Substitutions in a minibinder directed at 4a-hydroxytetrahydrobiopterin dehydratase

The target is 4a-hydroxytetrahydrobiopterin dehydratase from an Actinomycetes bacterium, with the sequence: MSSAAPLSHEVIDAALADSPWVRDGDVMTLTKTCGSFPESLGFVVAVGAIAESLDHHPDIAIAYTKVTLRVSTHDAGALTEKDLELAARVDKLA

The starting design is a minibinder of 92 residues: SMTVKELFNFLYVKGKLTEENGLEMFERFKEAFIREIAEGDEEEERELRRFFRHIRKVFEYGTLREMRNALKYAFEFYKILKRLKRERRRLQ

Here is the predicted structure of the unmutated complex.
Amino acid sequence: MSSAAPLSHEVIDAALADSPWVRDGDVMTLTKTCGSFPESLGFVVAVGAIAESLDHHPDIAIAYTKVTLRVSTHDAGALTEKDLELAARVDKLA
Amino acid sequence: SMTVKELFNFLYVKGKLTEENGLEMFERFKEAFIREIAEGDEEEERELRRFFRHIRKVFEYGTLREMRNALKYAFEFYKILKRLKRERRRLQ
Repeated sequence: MSSAAPLSHEVIDAALADSPWVRDGDVMTLTKTCGSFPESLGFVVAVGAIAESLDHHPDIAIAYTKVTLRVSTHDAGALTEKDLELAARVDKLA
Repeated sequence: SMTVKELFNFLYVKGKLTEENGLEMFERFKEAFIREIAEGDEEEERELRRFFRHIRKVFEYGTLREMRNALKYAFEFYKILKRLKRERRRLQ
């Protein structure tokens, strides 16, 4: 598997135009407020299943009904297609 | 009706989960899970149905690999919940 190439912030921002993900520097963040704590746990399980399949994993935080996902491509020092792919797959869970 | 463990063995261990049967098999796994954990408690049933809400979408839209991962994670949670319920009864 070849390493993913860095993408410019302009390319990332264009890809996220209709997405709830937000770019801040070289990190993409999604914040989702679920209807209940059990729902937030289920959302995390679903995200985990996607991340494991892609071998690309966000940081995941749960504060009761609020789930925060933060993803970056550390070994590239930048955002890459891997980050966009994870975001696109997670967006289908909504 | 099959138990959660029997369904997991059939779908995950024996590899019978497919993209074509995924949603149907998920629904069977979910209903068995809820039956065995909630044991008729309506509040627990509602909480578990909320837990499964987003997981269901993996079986609707996901790849086989994603579905297998989701099933594995849900089964690990099931095992934890069953252990906790067994331990609570032992202490009573």

The site is a largely helical face of the target. Its middle consists of small or nonpolar residues, including G42, V45, A46, G48 and A49. Target P38, E39, F43 and L93 lie toward one end, with K32 on a nearby strand, and I50, E52, S53 and R89 lie toward the other. The binder covers this face with helix 3, which carries E47, F51, R53, H54, I55, K57 and V58, and helix 4, which carries R65, E66, N69 and Y73.

All structures and effects on binding described here come from computational prediction, not from laboratory measurement. Each mutant is built on and compared with the baseline, meaning the best design up to that point. Substitutions always refer to the binder.

1. I55Y is predicted to bind much more weakly than the starting design. The original isoleucine on helix 3 rests against target G42 and V45. Tyrosine reaches the same residues, but binder V58 loses its contact with target A46. Because glycine has no side chain, a partner helix can approach it closely, and the long, rigid ring probably props the two surfaces apart. The baseline keeps I55.

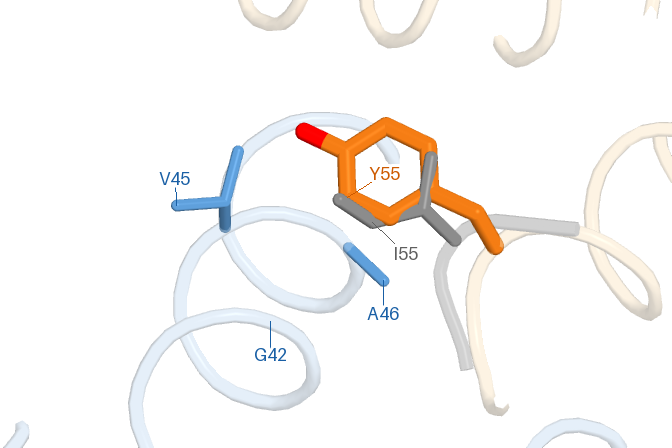
Close-up of I55Y near target G42, V45 and A46, with the old side chain in gray, the new one in orange and the target's residues in blue. In every panel, a dashed line is a polar contact in that particular model; some don't hold up in repeat predictions, and the text doesn't count them.

2. N69A is expected to give a weaker binder. The asparagine on helix 4 forms a hydrogen bond with the backbone of target A49 and lies against both A49 and E52. Alanine retains only the nonpolar contact with A49, and binder Y73 also loses touch with that residue. The amide thus appears to fix helix 4 in a position that benefits the next turn as well. N69 is retained.

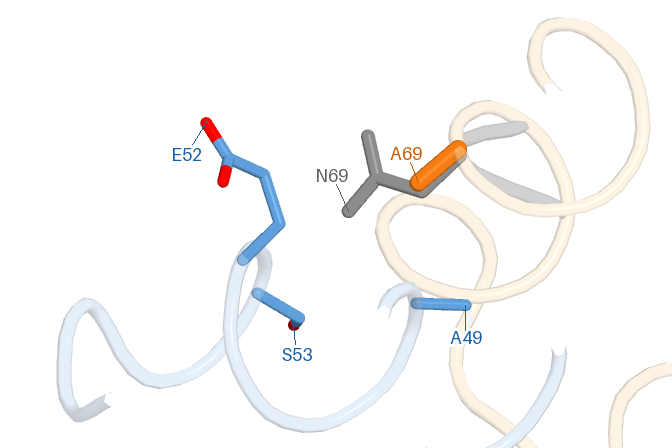
Close-up of N69A with target A49, E52 and S53.

3. The double substitution H54M/Y73D is computed to be strongly unfavorable. Binder H54 sits among target K32, E39 and F43, with hydrogen bonds to E39 and the backbone of L93. Methionine forms neither bond and touches only F43 and L93. On helix 4, Y73 covers target V45, G48 and A49, whereas the short, charged aspartate merely grazes V45. Both helices give up contacts, so this mutant cannot show how the loss divides between them. Neither change is kept.

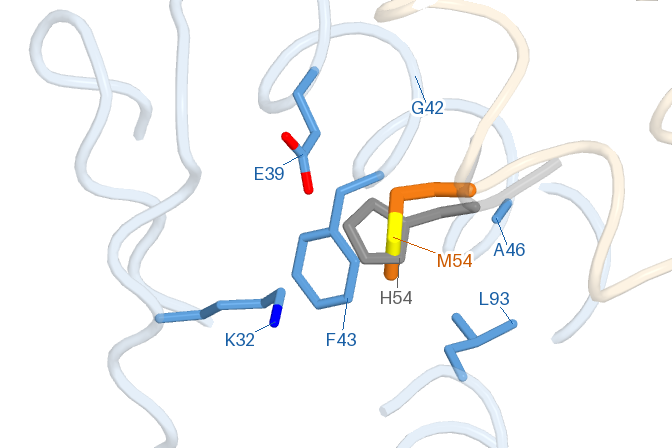
Close-up of H54M among target K32, E39, F43 and L93.

4. Y73F/L91R leaves predicted binding essentially unchanged. Phenylalanine at binder position 73 still covers target G48 and A49, and it exchanges the contact with V45 for one with E52. Position 91 has no persistent contact with the target as either leucine or arginine. The simplest reading is that the tyrosine hydroxyl is dispensable as long as a ring remains. With no gain, the baseline stays as it is.

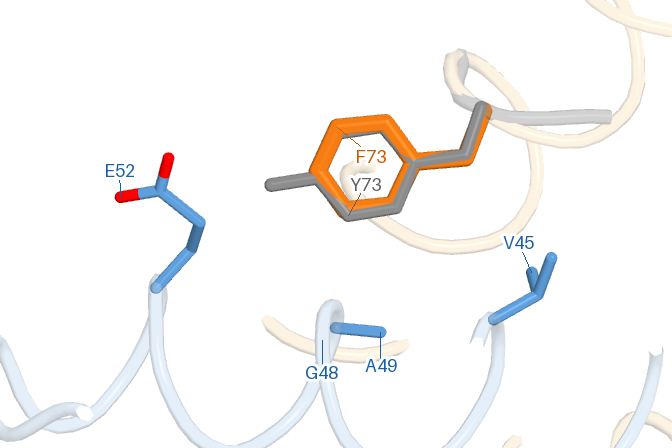
Close-up of Y73F with target V45, G48, A49 and E52.

5. E76Q is computed to be neutral. This position is on helix 4, but neither the glutamate nor the glutamine engages the target in any sustained way. Removing a negative charge outside the contact surface seems to matter little, and the substitution is not adopted.

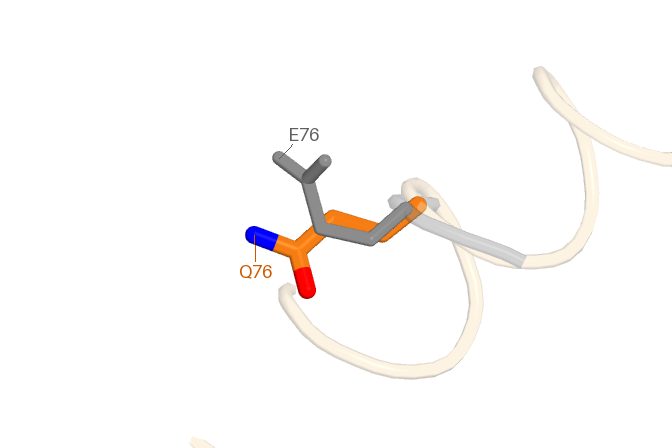
Close-up of E76Q, with no target residue near enough to be drawn.

6. E66K/A70V is predicted to weaken binding severely, and the mutant cannot be placed on the target with confidence. In the baseline, binder E66 lies against target I50 and S53 and forms a salt bridge with R89, while binder A70 only brushes target A49. Lysine would bring a positive charge toward the arginine, and valine would add branched bulk where the helices may have little room. Either could be responsible, and no reliable structure is available to decide. Both are discarded.

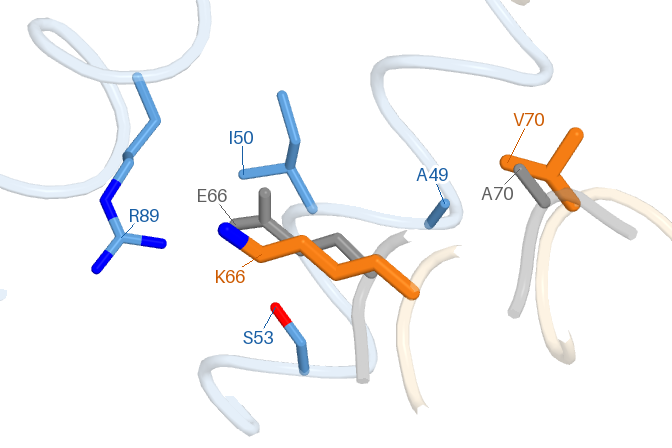
Close-up of E66K/A70V with target A49, I50, S53 and R89.

7. R53Q/V58F is expected to be a far weaker binder, again with no dependable model of the complex. In the starting design, binder R53 forms a salt bridge with target E39, and binder V58 rests on target A46. Glutamine cannot supply the charge, and phenylalanine may be too large for the space over A46. These explanations are plausible but cannot be separated, and the baseline is unchanged.

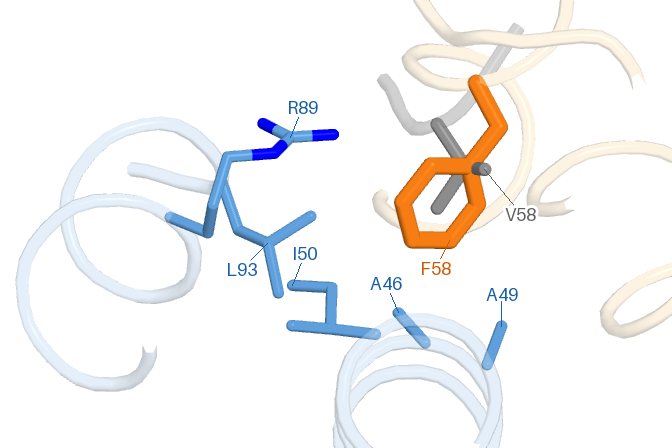
Close-up of V58F with target A46, A49, I50, R89 and L93.

8. With Y73K, the design is predicted to bind more weakly. Lysine still reaches target V45 and G48, but it no longer touches A49. Binder N69 also loses its hydrogen bond to the A49 backbone and its contact with target E52. A narrow, flexible, charged side chain is probably a poor replacement for a flat ring on this shallow, nonpolar patch. Together with mutant 2, the result suggests that positions 69 and 73 support each other. Y73 stays.

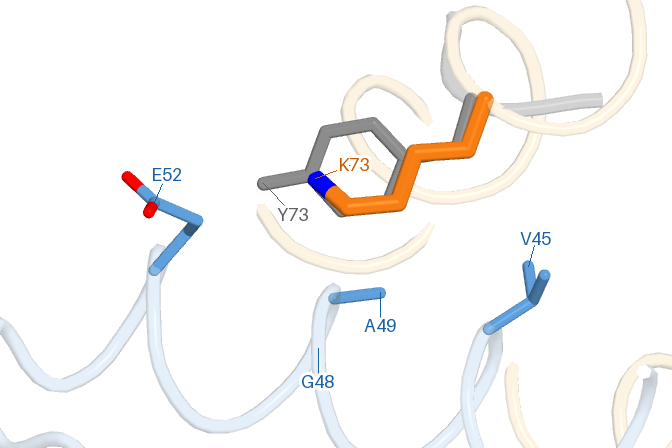
Close-up of Y73K with target V45, G48, A49 and E52.

9. E66D is predicted to strengthen binding. Aspartate preserves the salt bridge with target R89 and the contact with I50, and it forms a hydrogen bond with target S53, which glutamate only leans against. Shortening the side chain by a methylene group apparently places the carboxylate where it can serve both polar partners, and it may also leave less flexibility to be lost on binding. This mutant becomes the baseline, and D66 is carried forward.

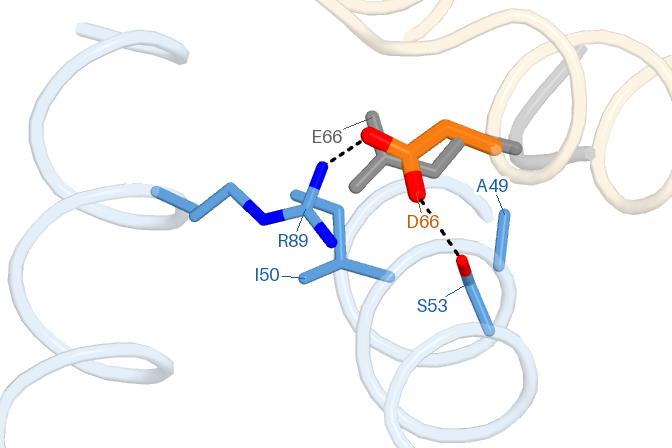
Close-up of E66D with target A49, I50, S53 and R89.

10. Y73A, made on the D66 baseline, is computed to be unfavorable. Where tyrosine spreads across target V45, G48 and A49, alanine makes only a glancing contact with V45. Since alanine brings no charge, the result suggests that losing the ring is costly in itself. Of the replacements tried here, only phenylalanine appears in a mutant that matches its baseline, which points to a need for a broad aromatic surface. The tyrosine is kept.

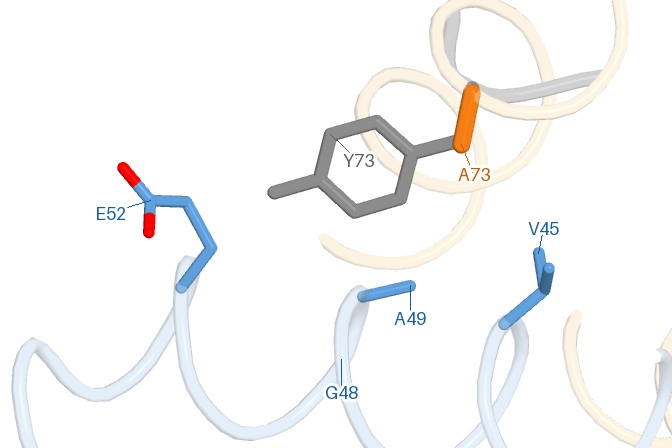
Close-up of Y73A with target V45, G48, A49 and E52.

11. R53K/H54F is predicted to bind more tightly. In the D66 baseline, binder R53 is only marginally in touch with target E39, whereas lysine lies along that residue and forms a salt bridge with it. Phenylalanine at position 54 gives up the hydrogen bonds of histidine, but it keeps the contacts with target K32, E39 and F43 and also rests against L93. Binder R50 gains a contact with E39 as well. Better charge pairing and fuller nonpolar burial may both contribute, and neither substitution can be credited alone. Both join D66 in the new baseline.

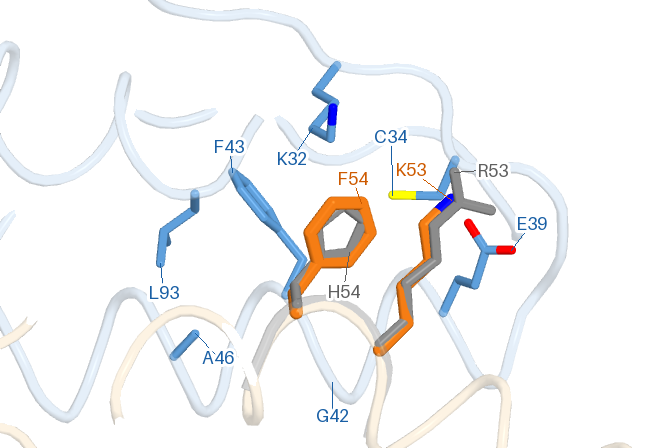
Close-up of R53K/H54F with target K32, E39, F43 and L93.

12. R65Q/F77L has no appreciable effect on predicted binding. Binder R65 touches target S53 and shares a backbone hydrogen bond with it, and glutamine keeps the contact without the bond. Neither residue at position 77 stays in contact with the target. On helix 3, binder F51 loses its contact with target P38, a distant change that the local contacts do not explain. These losses appear to be tolerated, but the mutant does not displace the baseline.

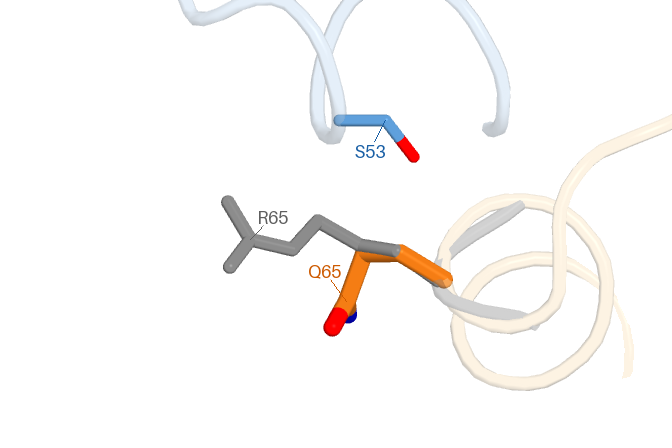
Close-up of R65Q with target S53.

13. A70K is expected to make a much weaker binder, and the prediction yields no trustworthy arrangement of the two proteins. The original alanine on helix 4 is only just in contact with target A49, yet a light contact need not mean that there is room to spare. A long, charged side chain here probably obstructs the close approach of the helices. A size limit would also fit mutant 6, although valine was not tested alone. A70 remains.

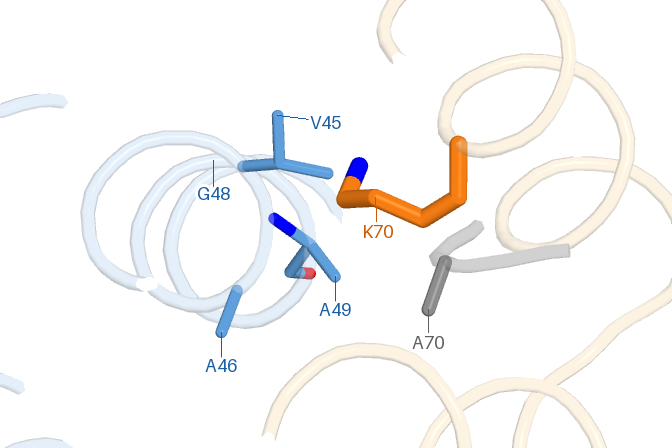
Close-up of A70K with target V45, A46, G48 and A49.

14. E47R/R65Q is predicted to bind about as well as the baseline. Binder position 47 lies against target P38 whether it is glutamate or arginine, so the contact probably depends little on charge. Q65 behaves as in mutant 12, touching target S53 without the backbone hydrogen bond. Both positions seem permissive, and neither substitution is carried forward.

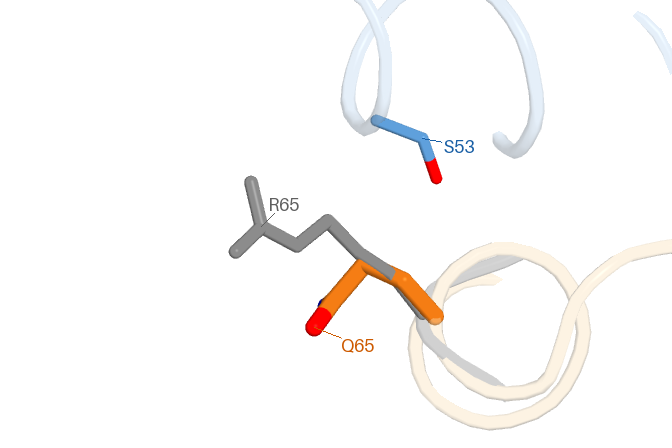
Close-up of R65Q with target S53.

15. D66Q is predicted to weaken binding. Glutamine still touches target I50 and forms a hydrogen bond with S53, but the salt bridge with R89 and a backbone hydrogen bond to S53 disappear. Binder N69 also loses the hydrogen bond that it makes to S53 in the baseline. Glutamine is both neutral and longer than aspartate, and either difference may matter, since even the acidic glutamate is computed to be less favorable here. The baseline retains D66.

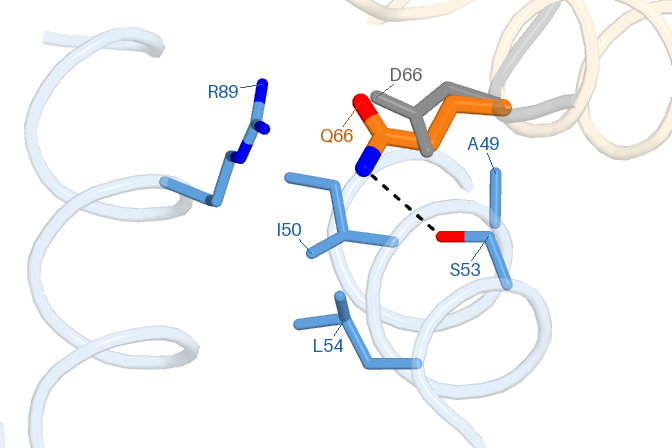
Close-up of D66Q with target A49, I50, S53 and R89.

16. F54M is computed to be unfavorable. As in mutant 3, methionine reaches target F43 and L93 but not K32 or E39, and here binder R50 loses its contact with E39 too. Nonpolar character alone therefore seems insufficient: a ring, whether of histidine or phenylalanine, spans this recess more fully. The comparison supports phenylalanine over methionine, though it does not measure its share of the gain in mutant 11. F54 is kept.

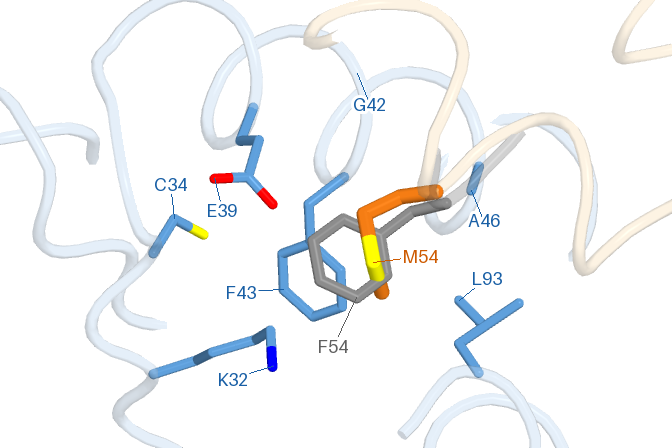
Close-up of F54M with target K32, E39, F43 and L93.

The best design overall is mutant 11, which carries R53K/H54F/E66D relative to the start. It is predicted to bind much more tightly than the starting design, and its interface is modelled with confidence. Its sequence is: SMTVKELFNFLYVKGKLTEENGLEMFERFKEAFIREIAEGDEEEERELRRFFKFIRKVFEYGTLRDMRNALKYAFEFYKILKRLKRERRRLQ

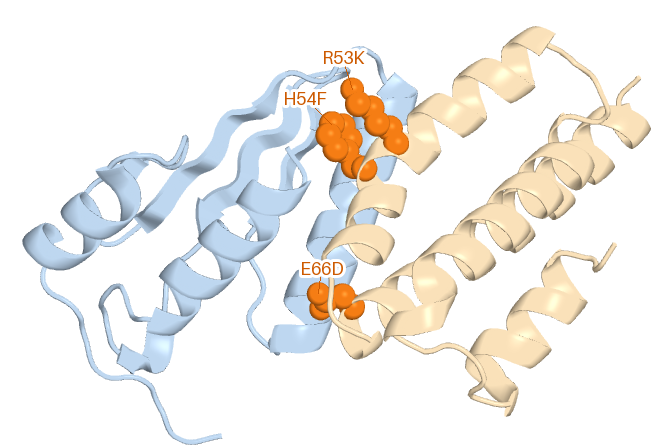
The whole final complex, with the target in pale blue, the binder in pale orange and the side chains that differ from the start as orange spheres.

Against this target, the predictions favor a closely fitted nonpolar center with a charge pair at each end. On binder helix 3, F51, I55 and V58 cover the surface around target G42, V45 and A46. The preferred design has an aromatic ring at position 54, between target K32, E39, F43 and L93, and a lysine at position 53 paired with target E39. On helix 4, the predictions favor a short acid at position 66 for target S53 and R89, an asparagine at 69 for the backbone of target A49, a small residue at 70, and an aromatic ring at 73 over target G48 and A49. Binder positions 47, 65, 76, 77 and 91 appear to tolerate the changes tried.

The predictions argue against tyrosine at position 55, lysine at 70, loss of the ring at 54 or 73, loss of the amide at 69, and a neutral amide in place of the acid at 66. A positive charge at 66, valine at 70, a neutral residue at 53 and a large ring at 58 also call for caution, although each was examined only alongside another substitution.